# Reshaping a Nanobody Surface Against a Four-Helix Bundle Protein

The target is a four-helix bundle protein, possibly one domain of a longer chain.

Target sequence: MAETELQVILKSMELAEHTLRLTSNCNHYPKKYRFSLVDKMQNKCLGIYESLMEANRTDIRNYKRDRLELQTKAITYCDEMLFYIELSMKLNIINTKSMEYWSKMVKDIKHMAIAWRKKDKDR

Starting nanobody, numbered sequentially along the chain: QVQLVESGGGLVQAGGSLRLSCAASGRTSSIKNMAWFRQAPGKEREFVAAVYRVGITIYADSVKGRFTISRDNAKNTVFLQMNSLKPEDTAVYYCAAATRYGRVRSADDYDYWGQGTQVTVSS

Structure prediction before any mutation:
């Protein structure tokens, strides 16, 4: 596993842990947001990790297109996560500082995944 | 439909260890979250630990460092390794599963429950 791929995957696990801990707390996310926010956010953060892991295990010589599509899926999920994080702040579930920290984690992963996809596309 | 069967409970002296198992059967591929809860006489059911399919775990503060939840996806089984047991850990332990993500600390967010297994910790 190359150093860059290891780093984006590790960061996606850090995002998943942060997200799962924050959204598991009933004091922050009431029952009415279970399916509209909590389920969706947990799906997306785990989906980022899973898509990046699967992309890393997909052979570029024989399955380049599939590998690029998995990277695109992770990038799309990052955008969806950013939406749900902002919505959580607008609904007063989290404060601005929490939203900024959480969003930065996602943006860092997104930028790394875009760079990785561009590198693989040129191979 | 998911069915959950707990085993491994019993009587143990304070400071001892027990390992609980929960075997899932039926539509196990739909399971997202699995967890252990416990209920002492006269008390409400309380969260102990949860594990996601990808292996990320969340613990109640009262058991952190002493209990370890793990999951064998191939065998559709979840385990709870309980070390350094205290009389306060005496309870019926219930396995729970959900087919949708949710606030894993909340019993309300689980759809399927086992029958429970008694754990008694003597002084």
């Amino acid at each position: 596993m190359a150093e860059t791929e290891l780093q984006v995957i590790l960061k996606s696990m850090e995002l998943a842990e942060h997200t799962l801990r924050l959204t598991s707390n009933c004091n922050h996310y009431p029952k009415k947001y279970r399916f509209s926010l909590v389920d969706k956010m947990q799906n997306k953060c785990l989906g980022i990790y899973e898509s990046l892991m699967e992309a890393n295990r997909t052979d570029i010589r024989n399955y380049k297109r599939d590998r690029l599509e998995l990277q695109t899926k992770a990038i799309t999920y990052c955008d969806e996560m950013l939406f749900y994080i902002e919505l959580s702040m607008k609904l007063n579930i989290i404060n601005t500082k929490s939203m900024e920290y959480w969003s930065k984690m996602v943006k860092d992963i997104k930028h790394m995944a875009i760079a990785w996809r561009k590198k693989d596309k040129d191979r | 439909q998911v069915q959950l069967v707990e085993s491994g409970g019993g009587l143990v002296q304070a400071g001892g260890s027990l390992r609980l198992s929960c075997a899932a059967s039926g539509r196990t591929s739909s399971i997202k979250n699995m967890a252990w809860f416990r209920q002492a006489p006269g008390k409400e059911r309380e969260f102990v630990a949860a594990v996601y399919r990808v292996g990320i775990t969340i613990y109640a503060d009262s058991v952190k460092g002493r209990f370890t939840i793990s999951r064998d996806n191939a065998k559709n089984t979840v385990f709870l390794q309980m070390n350094s047991l205290k009389p306060e850990d005496t309870a019926v332990y219930y396995c729970a599963a959900a087919t949708r993500y949710g606030r894993v600390r909340s019993a309300d967010d689980y759809d399927y429950w086992g029958q429970g297994t008694q754990v008694t910790v003597s002084s």

Every structure and every change in binding described here was computed by a structure prediction model, and none was measured in a laboratory.

## Trial 1: Y52D/I58D

Both changes fall in CDR2 of the binder. In the starting design, Tyr52 packs against the target's Leu20 and hydrogen-bonds to its Gln42, while Ile58 also rests on Leu20. Each becomes aspartate.

The pair is expected to be a much weaker binder, so the starting design remains the running best. The model finds no reliable placement for the variant, so its new contacts cannot be described. A likely reason is that two small, negatively charged side chains cannot replace the nonpolar contact with Leu20.

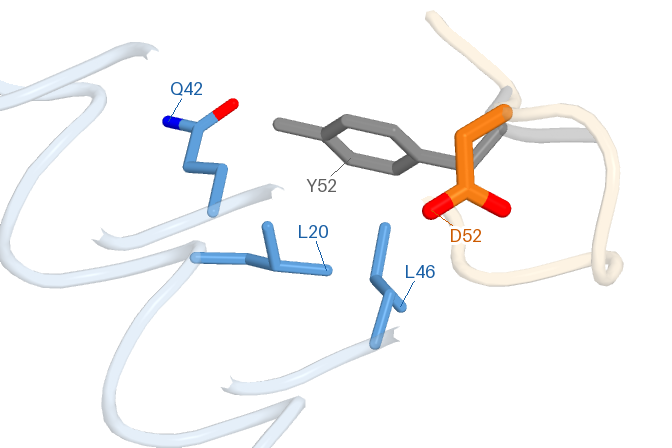
Binder change Y52D beside target residues Leu20, Gln42 and Leu46, with the old side chain in gray, the new one in orange and the target's residues in blue. Here and below, any dashes link polar atoms that lie close in one sampled model; the text counts only contacts that most of the models share.

## Trial 2: R100K/G102R

These changes are in CDR3. The binder's Arg100 forms a salt bridge with the target's Asp39, packs on Phe35 and hydrogen-bonds through its backbone to Arg34. Gly102 has no side chain, and its backbone hydrogen-bonds to Gln42. Lysine replaces the first and arginine the second.

The predicted effect is strongly negative, and the running best stands. Again the model settles on no dependable pose. R100K keeps the positive charge, so the bulk that G102R adds where glycine's backbone meets the target may be the greater problem, though the trial does not separate the two.

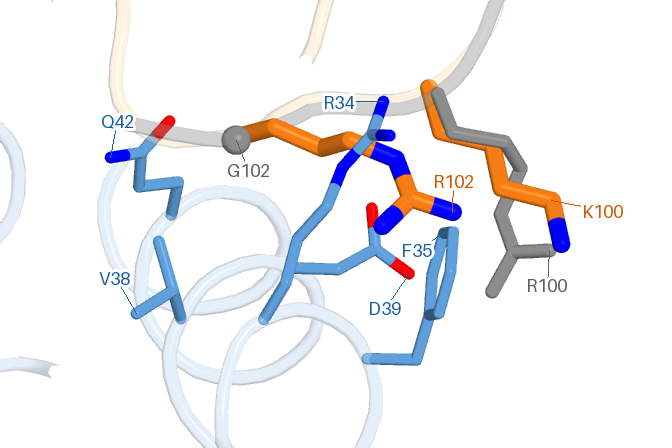
Binder changes R100K and G102R, laid onto the earlier pose, near target residues Arg34, Phe35, Val38, Asp39 and Gln42.

## Trial 3: R103Y/R105L

Two more CDR3 arginines change. Arg103 packs among the target's Ser24, Cys26, Tyr29, Pro30, Lys31 and Val38, and hydrogen-bonds to the backbone of Tyr29. Arg105 contacts Ser24, with a hydrogen bond, but sits close to the like-charged Arg21. They become tyrosine and leucine.

Predicted binding is stronger, and this double variant becomes the running best. Tyr103 keeps most of the old packing, adds Asn25 and Arg34, and its side chain hydrogen-bonds to the backbone of Tyr29 and Pro30. Leu105 packs on Asn25. The gain comes even though Arg100 loses its salt bridge with Asp39. Taking two positive charges away from a region containing Arg21, Lys31 and Arg34 probably helps.

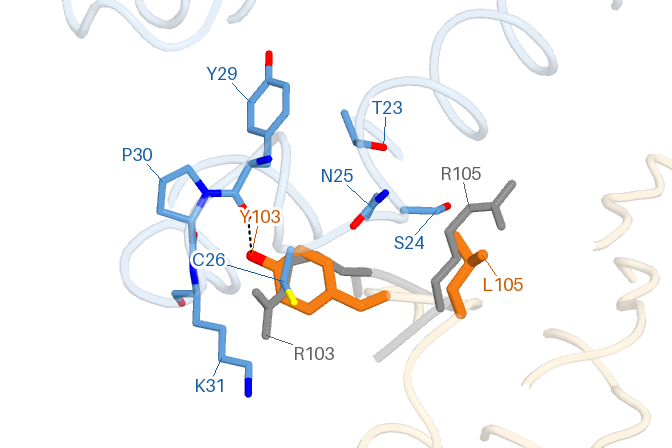
Binder changes R103Y and R105L among target residues Thr23, Ser24, Asn25, Cys26, Tyr29, Pro30 and Lys31.

## Trial 4: V54R/Y101R

In the running best, the binder's Val54, in CDR2, packs on the target's Tyr49. Tyr101, in CDR3, packs on Gln42, Asn43 and Leu46. Both become arginine.

The variant is expected to be a weaker binder and is not carried forward. Arg54 now lies against Glu50, an oppositely charged neighbor. Arg101 hydrogen-bonds to Asn43 and, through its backbone, to Arg34, but of the earlier packing it keeps only Leu46. Losing the aromatic ring's broad contact may outweigh the new polar ones.

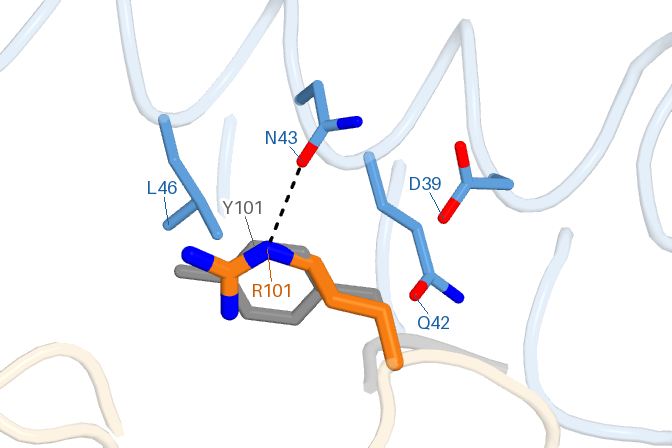
Binder change Y101R beside target residues Asp39, Gln42, Asn43 and Leu46.

## Trial 5: Y103L/L105R

Here the two positions from Trial 3 change again. Tyr103 has its wide set of contacts, from Ser24 to Val38, and its hydrogen bonds to the target's backbone; Leu105 packs on Asn25. Leucine replaces the tyrosine, and arginine returns at 105.

This combination is predicted to be severely damaging, and the running best is kept. No trustworthy pose emerges. Leucine is nonpolar but has neither tyrosine's ring nor its hydroxyl, and Arg105 restores a positive charge near Arg21. Either could contribute.

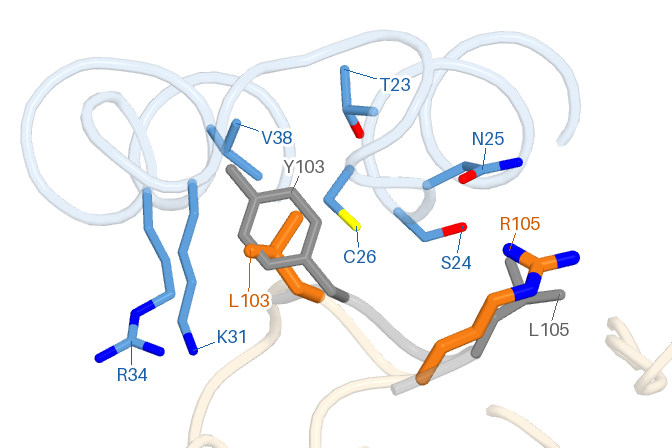
Binder changes Y103L and L105R near target residues Thr23, Ser24, Asn25, Cys26, Lys31, Arg34 and Val38.

## Trial 6: Y52V/Y103S

Two binder tyrosines are replaced. Tyr52 packs on the target's Leu20 and now hydrogen-bonds to Ser24; Tyr103 fills the same broad site as before. They become valine and serine.

The predicted effect is strongly negative, leaving the running best in place. The model offers no dependable contacts for either new residue. Serine can still hydrogen-bond but is far too small to cover the surface that Tyr103 covers, which is a plausible cause; the share owed to Y52V is unknown.

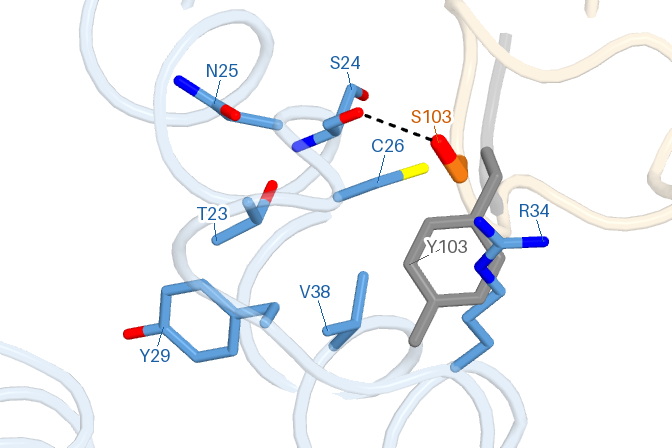
Binder change Y103S among target residues Thr23, Ser24, Asn25, Cys26, Tyr29, Arg34 and Val38.

## Trial 7: V54D/Y103L

Val54, which packs on the target's Tyr49, becomes aspartate, and Tyr103 is once more changed to leucine.

Predicted binding is much weaker, and the running best does not move. The pose is too uncertain to interpret. Leucine at 103 has now fared badly beside two different partner changes, which fits a need for tyrosine's ring and hydroxyl. Asp54 may add to the harm by placing a negative charge near Glu50.

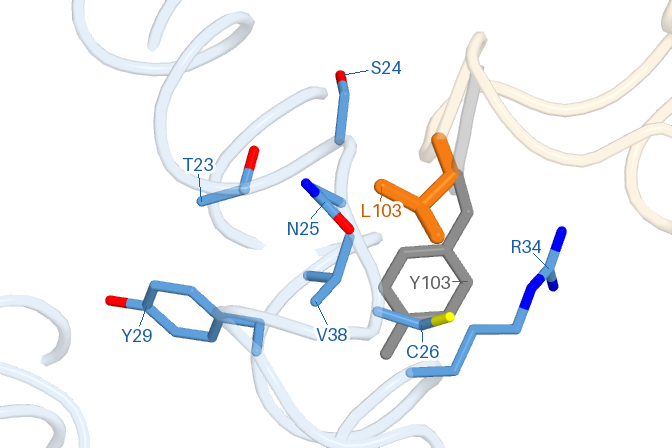
Binder change Y103L, laid onto the earlier pose, near target residues Thr23, Ser24, Asn25, Cys26, Tyr29, Arg34 and Val38.

## Trial 8: V104S/D108E

Both changes are in CDR3. Val104 packs on the target's Ser24 and shares a backbone-to-backbone hydrogen bond with it. Asp108 makes no lasting contact. They become serine and glutamate.

The pair is predicted to be tolerated, with binding essentially unchanged, so the running best stays. Ser104 keeps the backbone hydrogen bond but not the packing. Glu108, one carbon longer than aspartate, forms salt bridges with Lys31 and Arg34, while Val54 loses its contact with Tyr49. Gains and losses may roughly cancel.

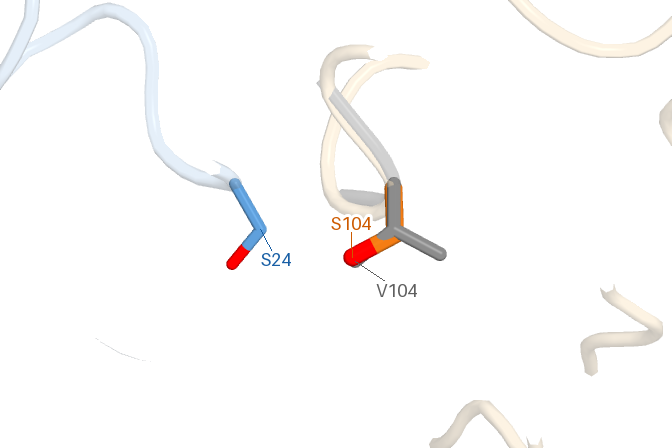
Binder change V104S beside target residue Ser24.

## Trial 9: I58D/Y103G

Ile58 only grazes the target's Leu20, Arg21 and Ser24 in the running best, whereas Tyr103 is deeply engaged. The first becomes aspartate and the second glycine.

The variant is expected to be a much weaker binder and is set aside. There is no reliable pose to examine. Glycine removes the whole of the Tyr103 side chain, and with it all of that side chain's packing and hydrogen bonding, which is probably a large part of the loss.

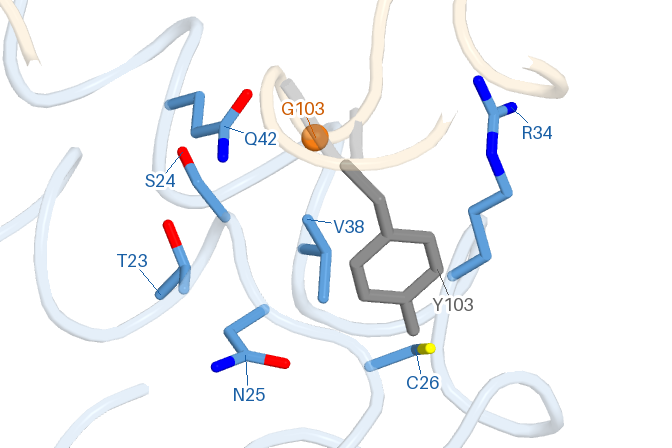
Binder change Y103G, laid onto the earlier pose, near target residues Thr23, Ser24, Asn25, Cys26, Arg34, Val38 and Gln42.

## Trial 10: G102R/Y103R

Neighboring CDR3 residues both become arginine: Gly102, whose backbone hydrogen-bonds to the target's Gln42, and Tyr103.

The changes are predicted to be highly damaging, and the running best is retained. No dependable placement is found. Arg103 was also present in the starting design, which did have a defined pose, so suspicion leans toward the bulky, charged side chain at 102. That remains an inference, since the two changes came together.

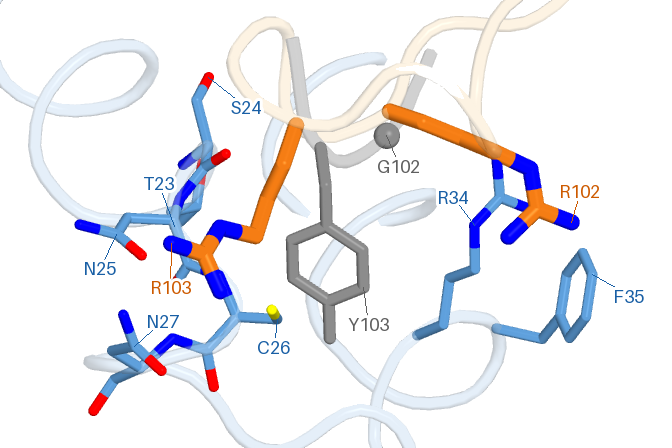
Binder changes G102R and Y103R, laid onto the earlier pose, near target residues Thr23, Ser24, Asn25, Cys26, Asn27, Arg34 and Phe35.

## Trial 11: I58D/V104I

Ile58, with its light touch on Leu20, Arg21 and Ser24, becomes aspartate. Val104, with its packing and backbone hydrogen bond at Ser24, becomes isoleucine.

Predicted binding is much weaker, so the running best is unchanged. This time a pose is available: Asp58 holds no steady contact with the target, and Ile104 only brushes Ser24. The backbone of Gly102 gains a hydrogen bond to Ser24, evidently not enough to compensate. A charged, polar side chain at 58 appears poorly suited to the nonpolar Leu20.

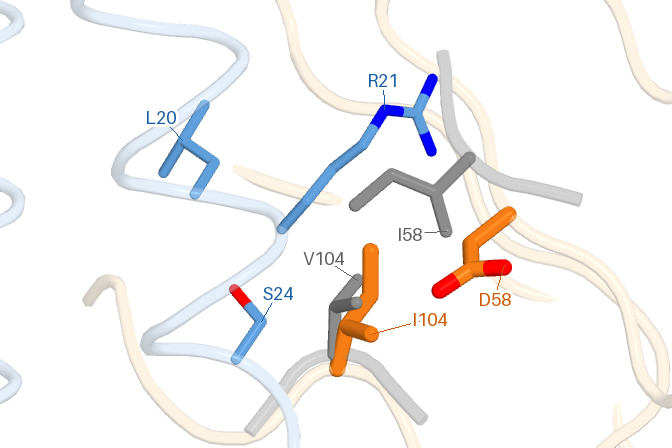
Binder changes I58D and V104I near target residues Leu20, Arg21 and Ser24.

## Trial 12: I58L/V104H

The same two positions change, this time to leucine at 58 and histidine at 104.

Predicted binding is stronger, and this variant becomes the running best. Leu58 packs firmly on the target's Glu17, Leu20 and Arg21, where isoleucine made only slight contact. His104 does little, lightly touching Ser24 and Gln42. The contacts suggest that leucine's differently branched side chain reaches this surface better, though the trial does not isolate it from V104H.

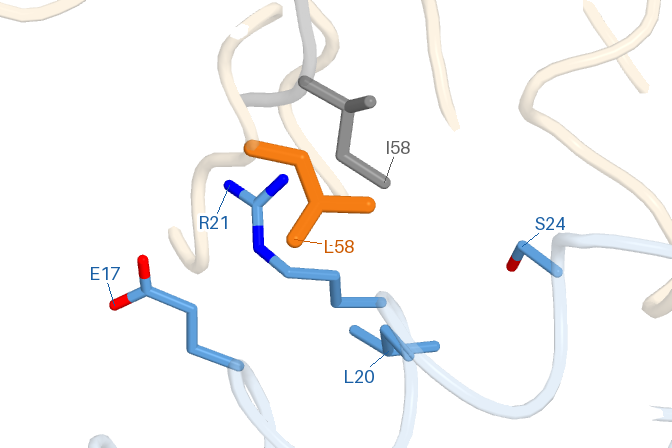
Binder change I58L beside target residues Glu17, Leu20, Arg21 and Ser24.

## Trial 13: L58N/Y101H

Leu58, with its new packing, becomes asparagine. Tyr101, which packs on the target's Asp39, Gln42, Asn43 and Leu46, becomes histidine.

The predicted effect is strongly negative, and the running best holds. Asn58 merely skims Arg21. His101 keeps much of its predecessor's contact and adds a hydrogen bond to Asn43, but loses Leu46. Both changes trade nonpolar contact for polarity, a likely common thread.

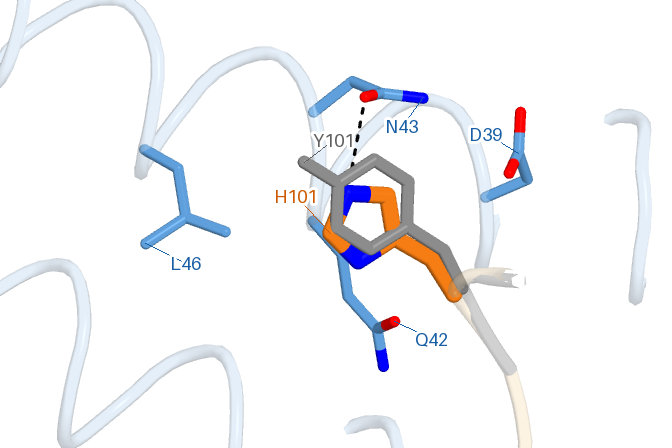
Binder change Y101H beside target residues Asp39, Gln42, Asn43 and Leu46.

## Trial 14: G102R/Y103G

Gly102, whose backbone now hydrogen-bonds to both Ser24 and Gln42 of the target, becomes arginine. Tyr103 becomes glycine.

This variant is expected to be a far weaker binder, and the running best is kept. The whole binder shifts: Arg102 packs on Phe35, Gly103 offers only a backbone hydrogen bond to Gln42, and Tyr101 loses contact with Asp39. With the Tyr103 side chain gone, the binder probably lacks an important anchor.

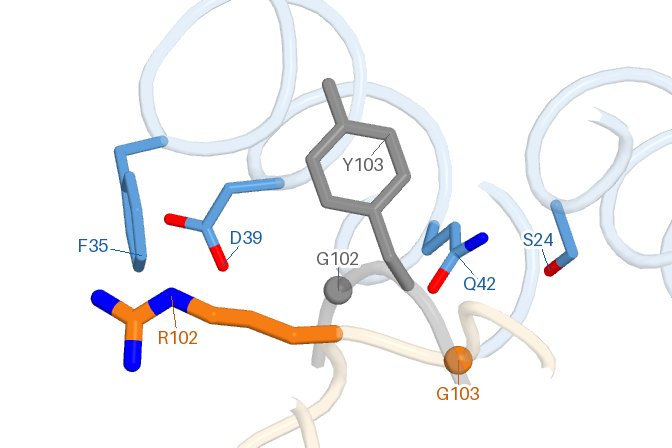
Binder changes G102R and Y103G, with the old binder laid onto the new pose, near target residues Ser24, Phe35, Asp39 and Gln42.

## Trial 15: R100F/Y101D

Arg100 sits near the like-charged Arg34 of the target and becomes phenylalanine. Its neighbor Tyr101, with its packing from Asp39 to Leu46, becomes aspartate.

The pair is predicted to be severely damaging and is not carried forward. The model gives no reliable pose. Relieving the like charge at 100 does not rescue the variant; aspartate at 101 gives up the aromatic ring and brings a negative charge toward Asp39, which may explain much of the loss.

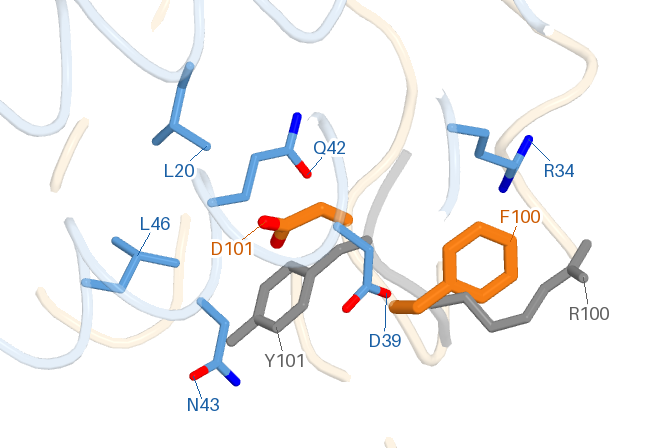
Binder changes R100F and Y101D, laid onto the earlier pose, near target residues Leu20, Arg34, Asp39, Gln42, Asn43 and Leu46.

## The best design

The overall best is the variant from Trial 12, which carries R103Y, R105L, I58L and V104H. It is predicted to bind more strongly than the starting design, with moderate confidence in its interface. Whether it binds in reality is unknown.

Final nanobody sequence: QVQLVESGGGLVQAGGSLRLSCAASGRTSSIKNMAWFRQAPGKEREFVAAVYRVGITLYADSVKGRFTISRDNAKNTVFLQMNSLKPEDTAVYYCAAATRYGYHLSADDYDYWGQGTQVTVSS

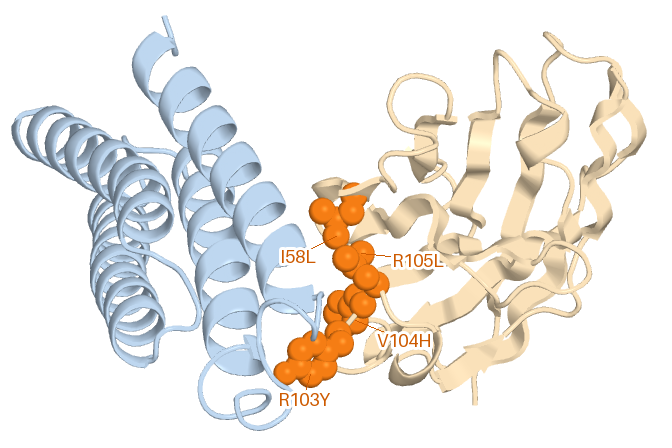
The whole final complex, with the target in pale blue, the binder in pale orange and the side chains that differ from the start as orange spheres.

## What this target wants from a binder

The predictions favor an interface carried by CDR3 and supported by CDR2. Position 103 calls for tyrosine, whose ring packs among Ser24, Cys26, Tyr29 and Val38 while its side chain hydrogen-bonds to the target's backbone. Leucine, serine, glycine and arginine there all came out much weaker, though always alongside another change.

Position 101 also favors tyrosine, against Gln42, Asn43 and Leu46; arginine, histidine and aspartate all accompanied losses. Position 102 is best left as glycine, since arginine appeared in three poor variants. At 58, a nonpolar side chain suits Leu20, with leucine in the best design; aspartate and asparagine are best avoided. Tyr52 and Val54 look worth keeping, but the evidence is thinner.

Near Arg21, Lys31 and Arg34, extra positive charge is a risk, and leucine at 105 is the safer choice. Asp109 forms a salt bridge with Arg34 in the final model, but was never varied. Position 104 seems more permissive, accepting serine or histidine in variants that held steady or improved. New salt bridges alone promise little: those gained by Glu108 brought no predicted benefit overall. Because every trial paired two changes, these lessons are best tested one residue at a time.